# A nanobody interface on a Hoeflea acyl-CoA thioesterase

The starting design is a 113-residue nanobody that sits, mainly through CDR2, against a tol-pal system-associated acyl-CoA thioesterase from Hoeflea. All structures and binding effects described here are computed, and none has been tested experimentally.

Target: MKETLAGELAGNGHRLMQRVYYEDTDFSGVVYHARYLHFLERGRTDFLRCLGINQSELAGGDGDGLAFVVYHIDITFRAAARMDDILEIKTEPARLTGVRLVLDQKIVCNDKELIDATVTVATVDRQGRLTRMPKDTAHMFGF

Starting nanobody: QVQLQESGGGLVQPGGSLRLSCAASGTLISRSSMGWYRQAPGKERELVASINFIGKTIYAESVEGRFTISRDNVKNTLYLQMNSLKPEDTAMYYCRDQTRHSWGQGTQVTVSS

The two are predicted to dock like this:
């Protein structure tokens, strides 16, 4: 069975379209700022799916167990989104330094940048200890 | 479902050249990380060359400078150009869709005088 694709690989990265729903907004009528972290996470998760990297299998599979955990987020809120807006969530690998993967992420609506983020992800083993990303996995990200 | 069919193997003299092909169906190789692996008798299967979805390539040290991985996105076909072949390159060569974790059936390359 071919998996249904929510997002797609594009250029050196990935894009995911996301509609803003009622639950994403607060009383002011705009997206609550913390909700953008959820949108960014969906973009990262779908990017891994498009690459063929299944996080649930990495964490609980037959091997050593490998997980990605957010280590740091630098995020700028440039403009607000509203209910029914269609967001484009973009994710691009910026660099890999052993145990850390840096991703540049953006959220765009109607060609206007709403969110600009740099997300550092650490790779950890089952015990939560930092571990190097396997070379095959790094290559799949584009390195 | 992904199917990979290798061809182009055969017997060649040392110093010669071969071009392996891997025709893919059920996947777009332009959206995948693709690789060539080989397994010689009594040895473990090893990566020979790989090309990721953005087109960046990596090579095993033993083949760098002699082998070139490439792809034709229109024909959905992965290639391995093997030049300056040595007896040590004798192996069964496999195409792999690394993204989908799928393997081809393999094609034999034998370098012998």
């Amino acid at each position: 069975m071919k998996e249904t694709l929510a997002g797609e690989l594009a250029g050196n990265g990935h894009r995911l379209m996301q509609r803003v729903y009622y639950e994403d907004t607060d009383f002011s009528g705009v997206v609550y700022h913390a909700r953008y972290l959820h949108f960014l996470e969906r973009g990262r998760t779908d990017f891994l799916r498009c690459l063929g990297i299944n996080q649930s299998e990495l964490a609980g599979g037959d091997g050593d167990g490998l997980a990605f955990v957010v280590y740091h987020i630098d995020i700028t809120f440039r403009a607000a989104a509203r209910m029914d807006d269609i967001l484009e969530i973009k994710t691009e690998p910026a660099r890999l330094t052993g145990v850390r993967l840096v991703l540049d992420q953006k959220i765009v609506c109607n060609d206007k940048e709403l969110i600009d983020a740099t997300v550092t992800v650490a790779t950890v083993d089952r015990q939560g200890r930092l571990t190097r990303m396997p070379k095959d996995t790094a290559h799949m990200f584009g390195f | 479902q992904v199917q990979l069919q290798e061809s182009g193997g055969g017997l060649v003299q040392p110093g010669g050249s071969l071009r392996l092909s891997c025709a893919a169906s059920g996947t777009l190789i332009s959206r995948s990380s693709m690789g060539w692996y080989r397994q010689a008798p009594g040895k473990e299967r090893e990566l020979v060359a790989s090309i990721n979805f953005i087109g960046k390539t990596i090579y095993a040290e033993s083949v760098e400078g002699r082998f070139t991985i490439s792809r034709d996105n229109v024909k959905n076909t992965l290639y391995l150009q093997m030049n300056s072949l040595k007896p040590e390159d004798t192996a069964m060569y496999y195409c792999r869709d690394q993204t989908r974790h799928s393997w081809g059936q393999g094609t034999q390359v034998t370098v012998s005088s």

Numbering runs sequentially along each chain, without an antibody scheme. Binder S50, N52 and I58 gather around H139 in the target's C-terminal helix, with S50 and N52 forming hydrogen bonds. Binder F53 lies against target L9, N12 and L51, and binder I54 against target loop residues N12 and G142. From CDR3, T99 also reaches target L51. Each candidate adds binder mutations to the best design so far and is compared with it.

## CDR2 and the flanking loops

The first candidate combines R31K and N52S, and in summary is a predicted setback. Binder R31 only grazes target E8, L9 and C50, whereas binder N52 rests on target H139 and hydrogen-bonds with it through both backbones. The variant cannot be placed reliably. Serine may be too short to replace the amide, but the pairing leaves the cause open.

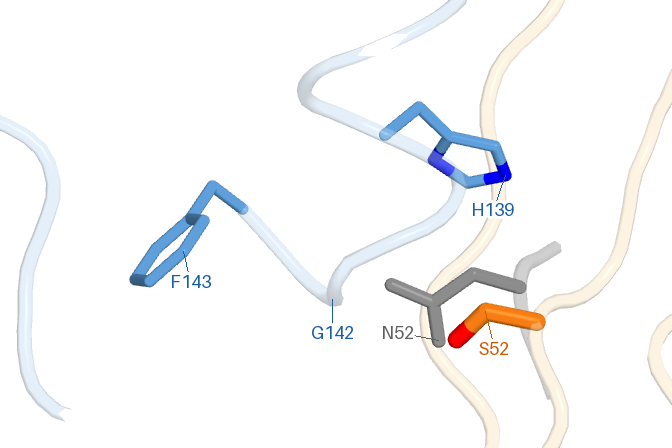
N52S near target H139, G142 and F143, with the old side chain gray, the new one orange and target residues blue. The close-ups each come from a single predicted structure, whose polar contacts are dashed; a bond that most other predictions lack is treated as absent in the text.

Under F53G and T99M, predicted binding is worse. Glycine removes the ring that meets target L9, N12 and L51, while methionine lengthens the CDR3 side chain resting on that same L51. No dependable binding mode emerges. Lost hydrophobic contact is a plausible cause, as is crowding by methionine.

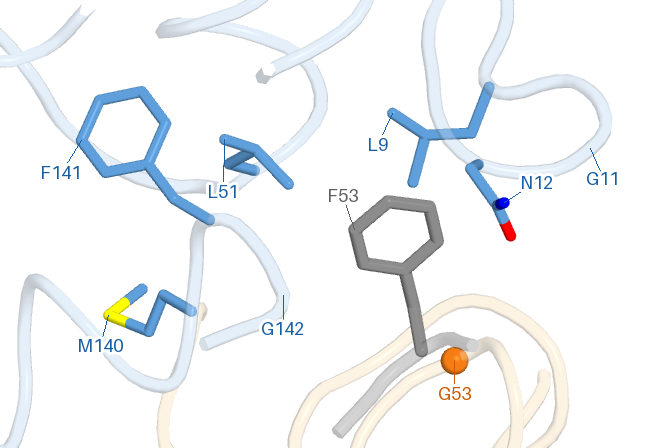
F53G, laid onto the earlier design's pose, near target L9, N12, L51 and M140.

Modelled binding under I54S is impaired. Isoleucine lies against target N12 and G142, and with serine the placement of the nanobody becomes uncertain. Because this mutation stands alone, it suggests that a small hydroxyl side chain cannot replace the nonpolar surface against these loops.

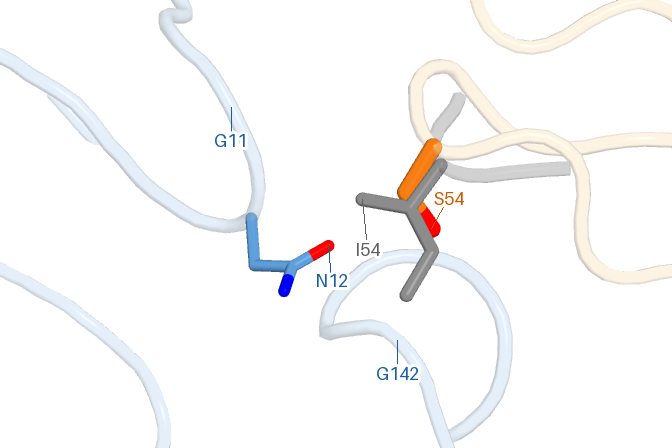
I54S beside target G11, N12 and G142.

R100S reads as a non-event for predicted binding. Neither arginine nor serine keeps a lasting contact with the target from this CDR3 position, which probably explains why the charge is dispensable. The mutation is not retained.

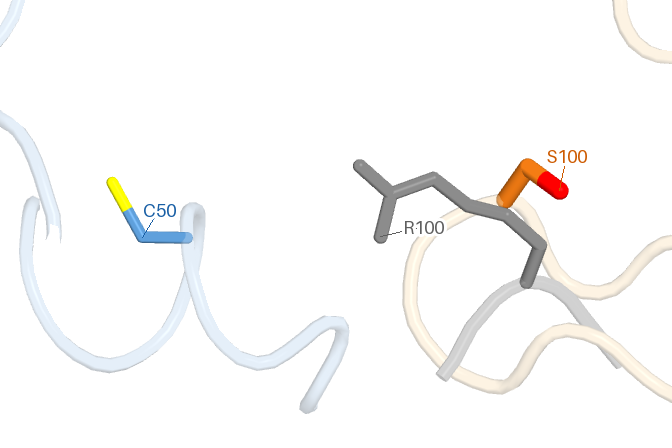
R100S with target C50.

The N52L/F53L variant's predicted grip is looser than before. Leucine at binder position 52 has no polar group to offer target H139, and at 53 it replaces a flat ring with a smaller, branched side chain. The complex is poorly defined, and either change could be responsible.

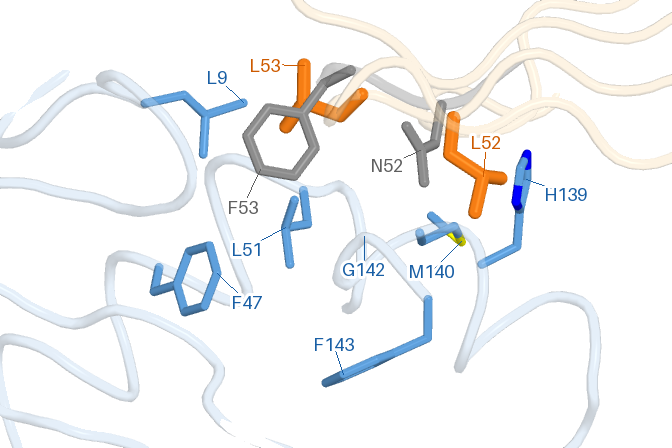
N52L and F53L, laid onto the earlier design's pose, near target L9, L51 and H139.

With N52F and Q98N, the binder is a weaker predicted hit than the best design so far. Binder Q98 only brushes target H139 and M140, so suspicion falls more on the bulky ring replacing the hydrogen-bonding N52. That remains an inference, as the variant yields no reliable arrangement to inspect. The starting design stays in place.

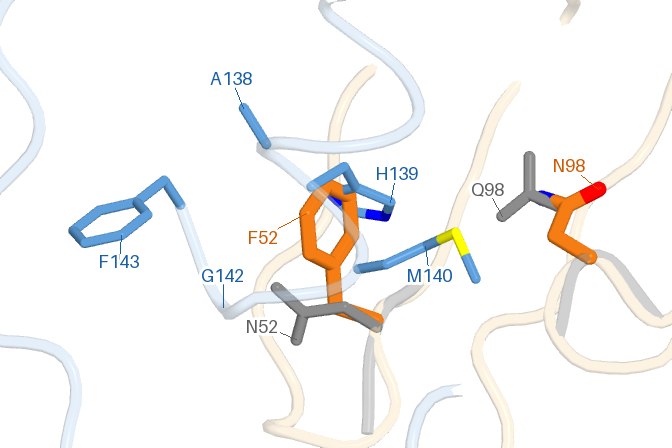
N52F and Q98N, laid onto the earlier design's pose, near target H139, M140 and G142.

## The polar rim of the site

The next candidate pairs I58R with H101K, and the computed verdict is an improvement. Binder R58 keeps isoleucine's contact with target H139. Binder H101 scarcely reaches target G52, whereas lysine forms a salt bridge with target E57. Binder S50 no longer lies against H139. Added positive charge probably suits a rim bearing target E57 and D136, although the individual contributions are not separated. Both mutations are carried forward.

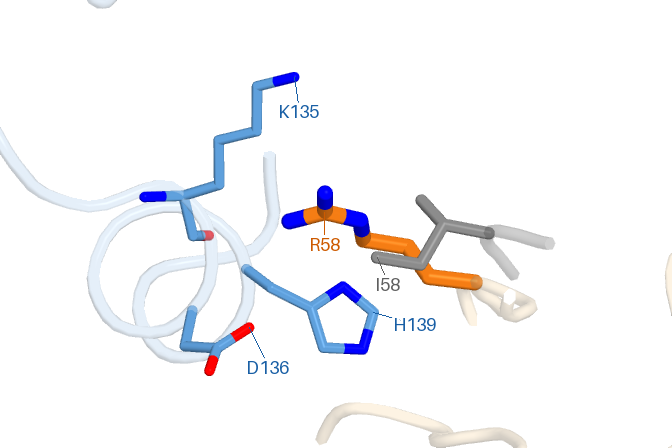
I58R beside target K135, D136 and H139.

Under N52L and T57Q, binding is expected to be far worse. Binder T57 is marginal to target H139, while binder N52 lies against that residue and hydrogen-bonds to its backbone. The variant has no well-defined pose. Every replacement of N52 so far accompanies a loss, which points to the amide, though always with a second mutation present.

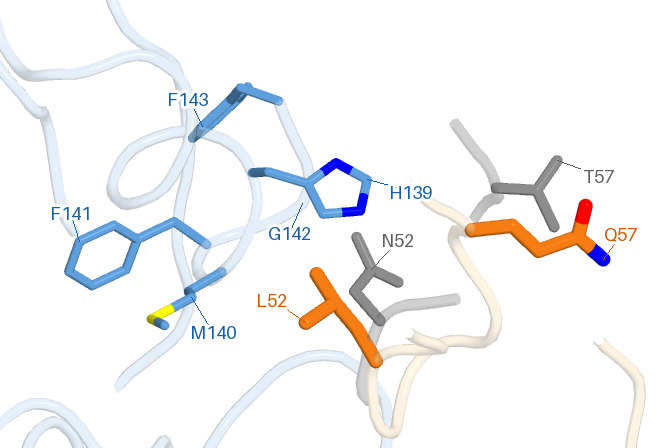
N52L and T57Q near target H139, M140 and G142.

Predicted binding under R31T and F53I is severely impaired. In the best design so far, binder R31 forms a salt bridge with target E8, and binder F53 contacts target L9, N12, G13, F47 and L51. Threonine gives up the charge and isoleucine the aromatic face. Either loss might explain why the model cannot settle the nanobody on the target.

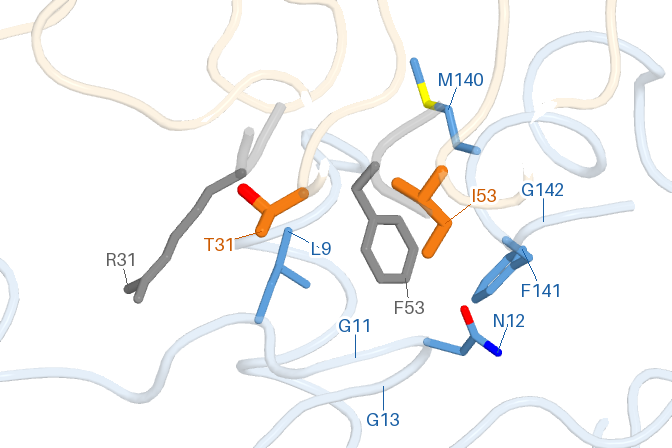
R31T and F53I near target L9, N12, G13 and M140.

R31K on its own registers as a gain for predicted binding. In place of arginine's salt bridge to target E8, lysine lies against target L9 and hydrogen-bonds to its backbone. Its compact charged tip may fit this strand better. The earlier loss with R31K and N52S now looks more attributable to serine, although the background differs. K31 is carried forward.

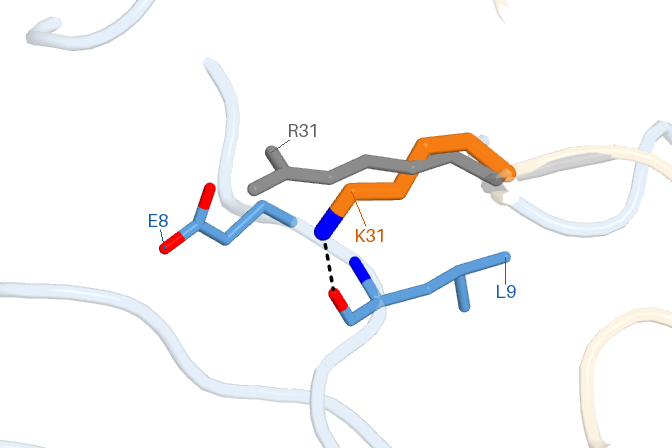
R31K beside target E8 and L9.

With K56L and K101L, the modelled grip is much looser than before. In the current model, binder K56 hydrogen-bonds to the backbone of target G142, and binder K101 to that of target G52. Leucine side chains can do neither, and no trustworthy complex results. Removing polar links from both sides of the site is a likely explanation.

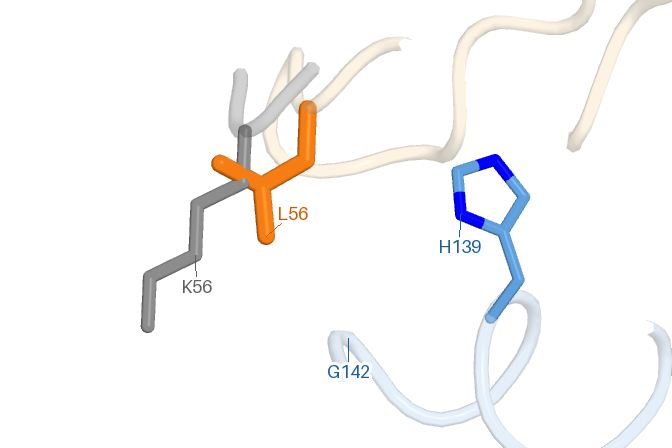
K56L near target H139 and G142.

## The CDR2 face along target H139, M140 and G142

The binder with S50Y and I54Y is a far weaker predicted hit. Large rings replace both the small serine that hydrogen-bonds to target H139 and the isoleucine against target N12 and G142. The binding geometry is unresolved, so crowding at either position is a conjecture.

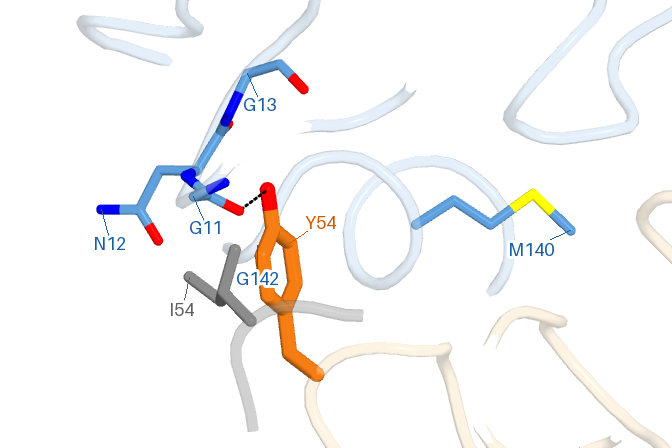
I54Y near target N12, G13, M140 and G142.

Taken together, I51T and F53L are a large computed setback. Binder I51 has little contact with target H139, though it may support CDR2 from within. Binder F53 meets target L9, N12, G13 and L51. The variant again lacks a credible pose, consistent with leucine filling this space less well than a ring, but threonine may contribute.

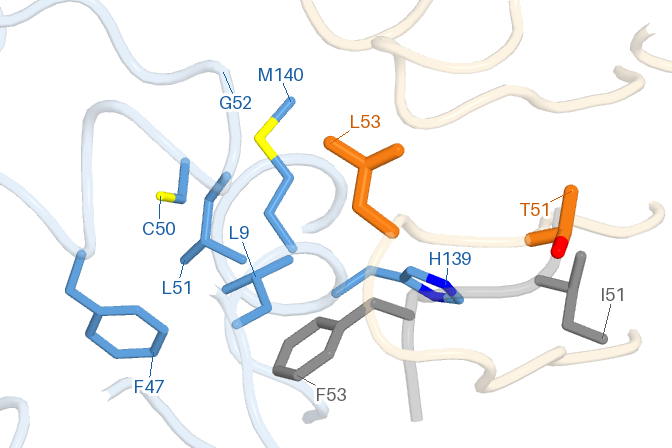
I51T and F53L near target L9, F47, L51 and H139.

Under K56P and K101R, predicted binding is far worse. Proline removes the side chain that bonds to the backbone of target G142 and constrains CDR2. Arginine keeps the charge near target G52 but changes the donor's shape. With no secure placement for the variant, the effects cannot be distinguished.

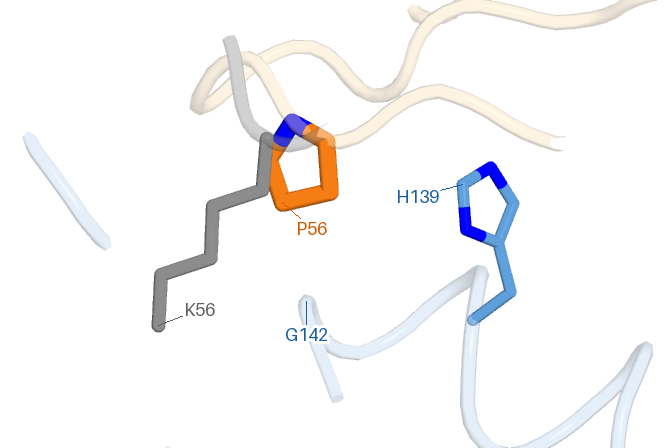
K56P near target H139 and G142.

Binding under R58Y and K101N is predicted to be heavily impaired. Binder Y58 lies against target K135 and H139 but lacks the salt bridge that R58 makes here with target D136. Binder N101 loses lysine's bond to target G52 and finds no stable substitute. Elsewhere, binder K31 and N52 lose hydrogen bonds to target L9 and H139, respectively, and binder F53 leaves target G13. Packing alone apparently does not compensate for the charged contacts.

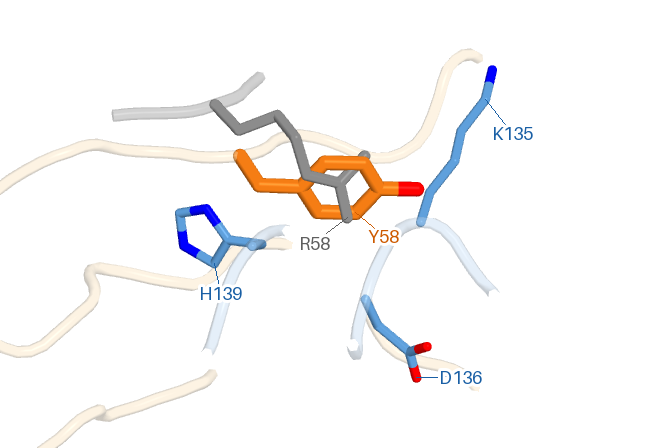
R58Y beside target K135, D136 and H139.

I51E with I54Y amounts to a major loss for modelled binding. Glutamate brings charge to a hydrophobic binder position that hardly meets target H139, and tyrosine again enlarges the residue facing target N12 and G142. The pose is indeterminate. Alongside I54S, this suggests that position 54 prefers a medium-sized nonpolar residue, although tyrosine is never tested alone.

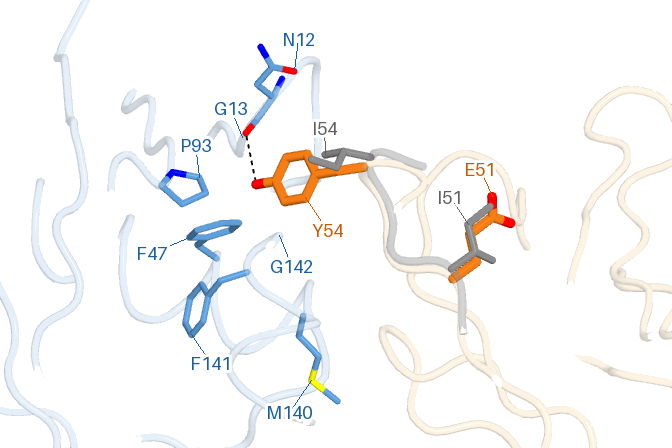
I51E and I54Y near target N12, F47, M140 and G142.

The S33T/F53W variant's predicted grip is much tighter than before. Binder T33 rests on target M140, which serine only skims. Binder W53 retains the contacts with target L9, N12, G13 and L51 and extends to F47, P93, F141 and G142. It also hydrogen-bonds to the backbone of target M140, and binder N52 gains a hydrogen bond to target H139. The indole seems to fill a largely hydrophobic pocket while supplying a donor that phenylalanine lacks. Threonine's share is not isolated, and both mutations are carried forward.

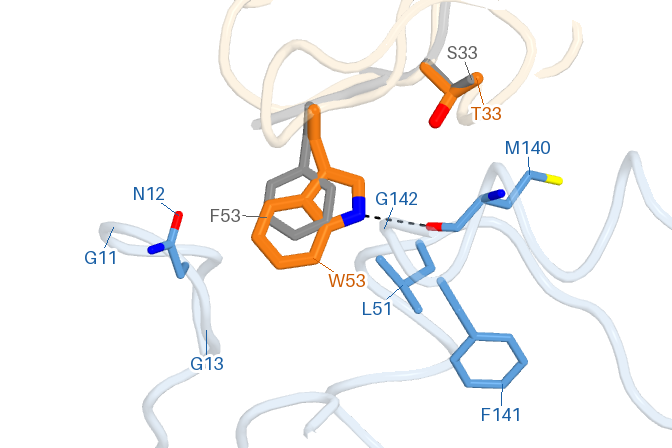
S33T and F53W near target N12, G13, L51, M140 and F141.

With S50I and I51T, the binder is a weaker predicted hit than the best design so far. Binder I50 lies against target H139 without serine's hydrogen bond, and binder position 51 remains peripheral. Binder K56 gains hydrogen bonds to target H139 and G142, but binder N52 loses some of its bonding to H139 and binder W53 leaves G142. The new contacts seem not to offset the disturbed polar network, and neither mutation is kept.

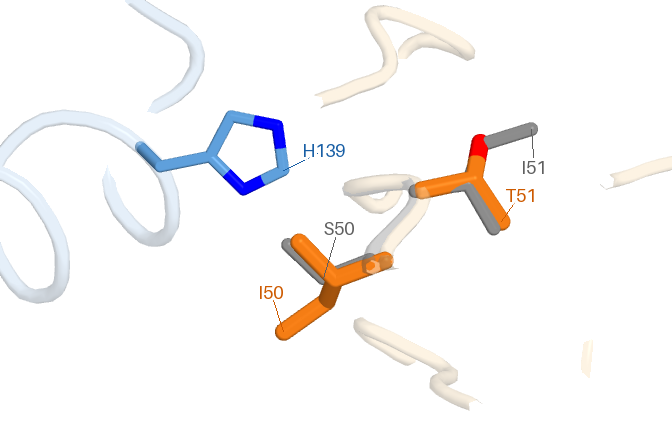
S50I and I51T beside target H139.

## The assembled interface

The best design overall carries R31K, S33T, F53W, I58R and H101K. Its modelled interface is confident, and it is predicted to bind far better than the start.

Final nanobody: QVQLQESGGGLVQPGGSLRLSCAASGTLISKSTMGWYRQAPGKERELVASINWIGKTRYAESVEGRFTISRDNVKNTLYLQMNSLKPEDTAMYYCRDQTRKSWGQGTQVTVSS

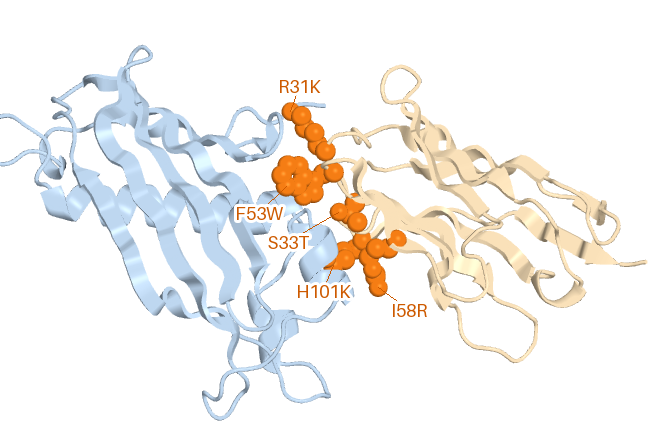
The whole final complex, with the target pale blue, the binder pale orange and side chains that differ from the start as orange spheres.

The predictions favor a large aromatic side chain at binder position 53, with tryptophan best among those tried, filling the pocket lined by target L9, F47, L51, P93 and F141 and bonding to the M140 backbone. Around it, binder T33 meets target M140, I54 meets target G142, and T99 meets target L51. Target H139 appears to want compact polar partners, supplied by binder S50 and N52.

At the rim, the predictions favor long, positively charged side chains. In the final model, binder K31 engages target E8 and the L9 backbone, binder R58 pairs with target D136, and binder K101 bonds to the target G52 backbone. Binder position 100 tolerates losing its charge.

The models argue against shrinking binder position 53, replacing N52, putting larger nonpolar or aromatic residues at 50, and using serine or tyrosine at 54. They also disfavor polar replacements at 51 and removing the charges at 31, 56, 58 and 101. Apart from I54S, these cautions rest on paired mutations and are less certain for any single position.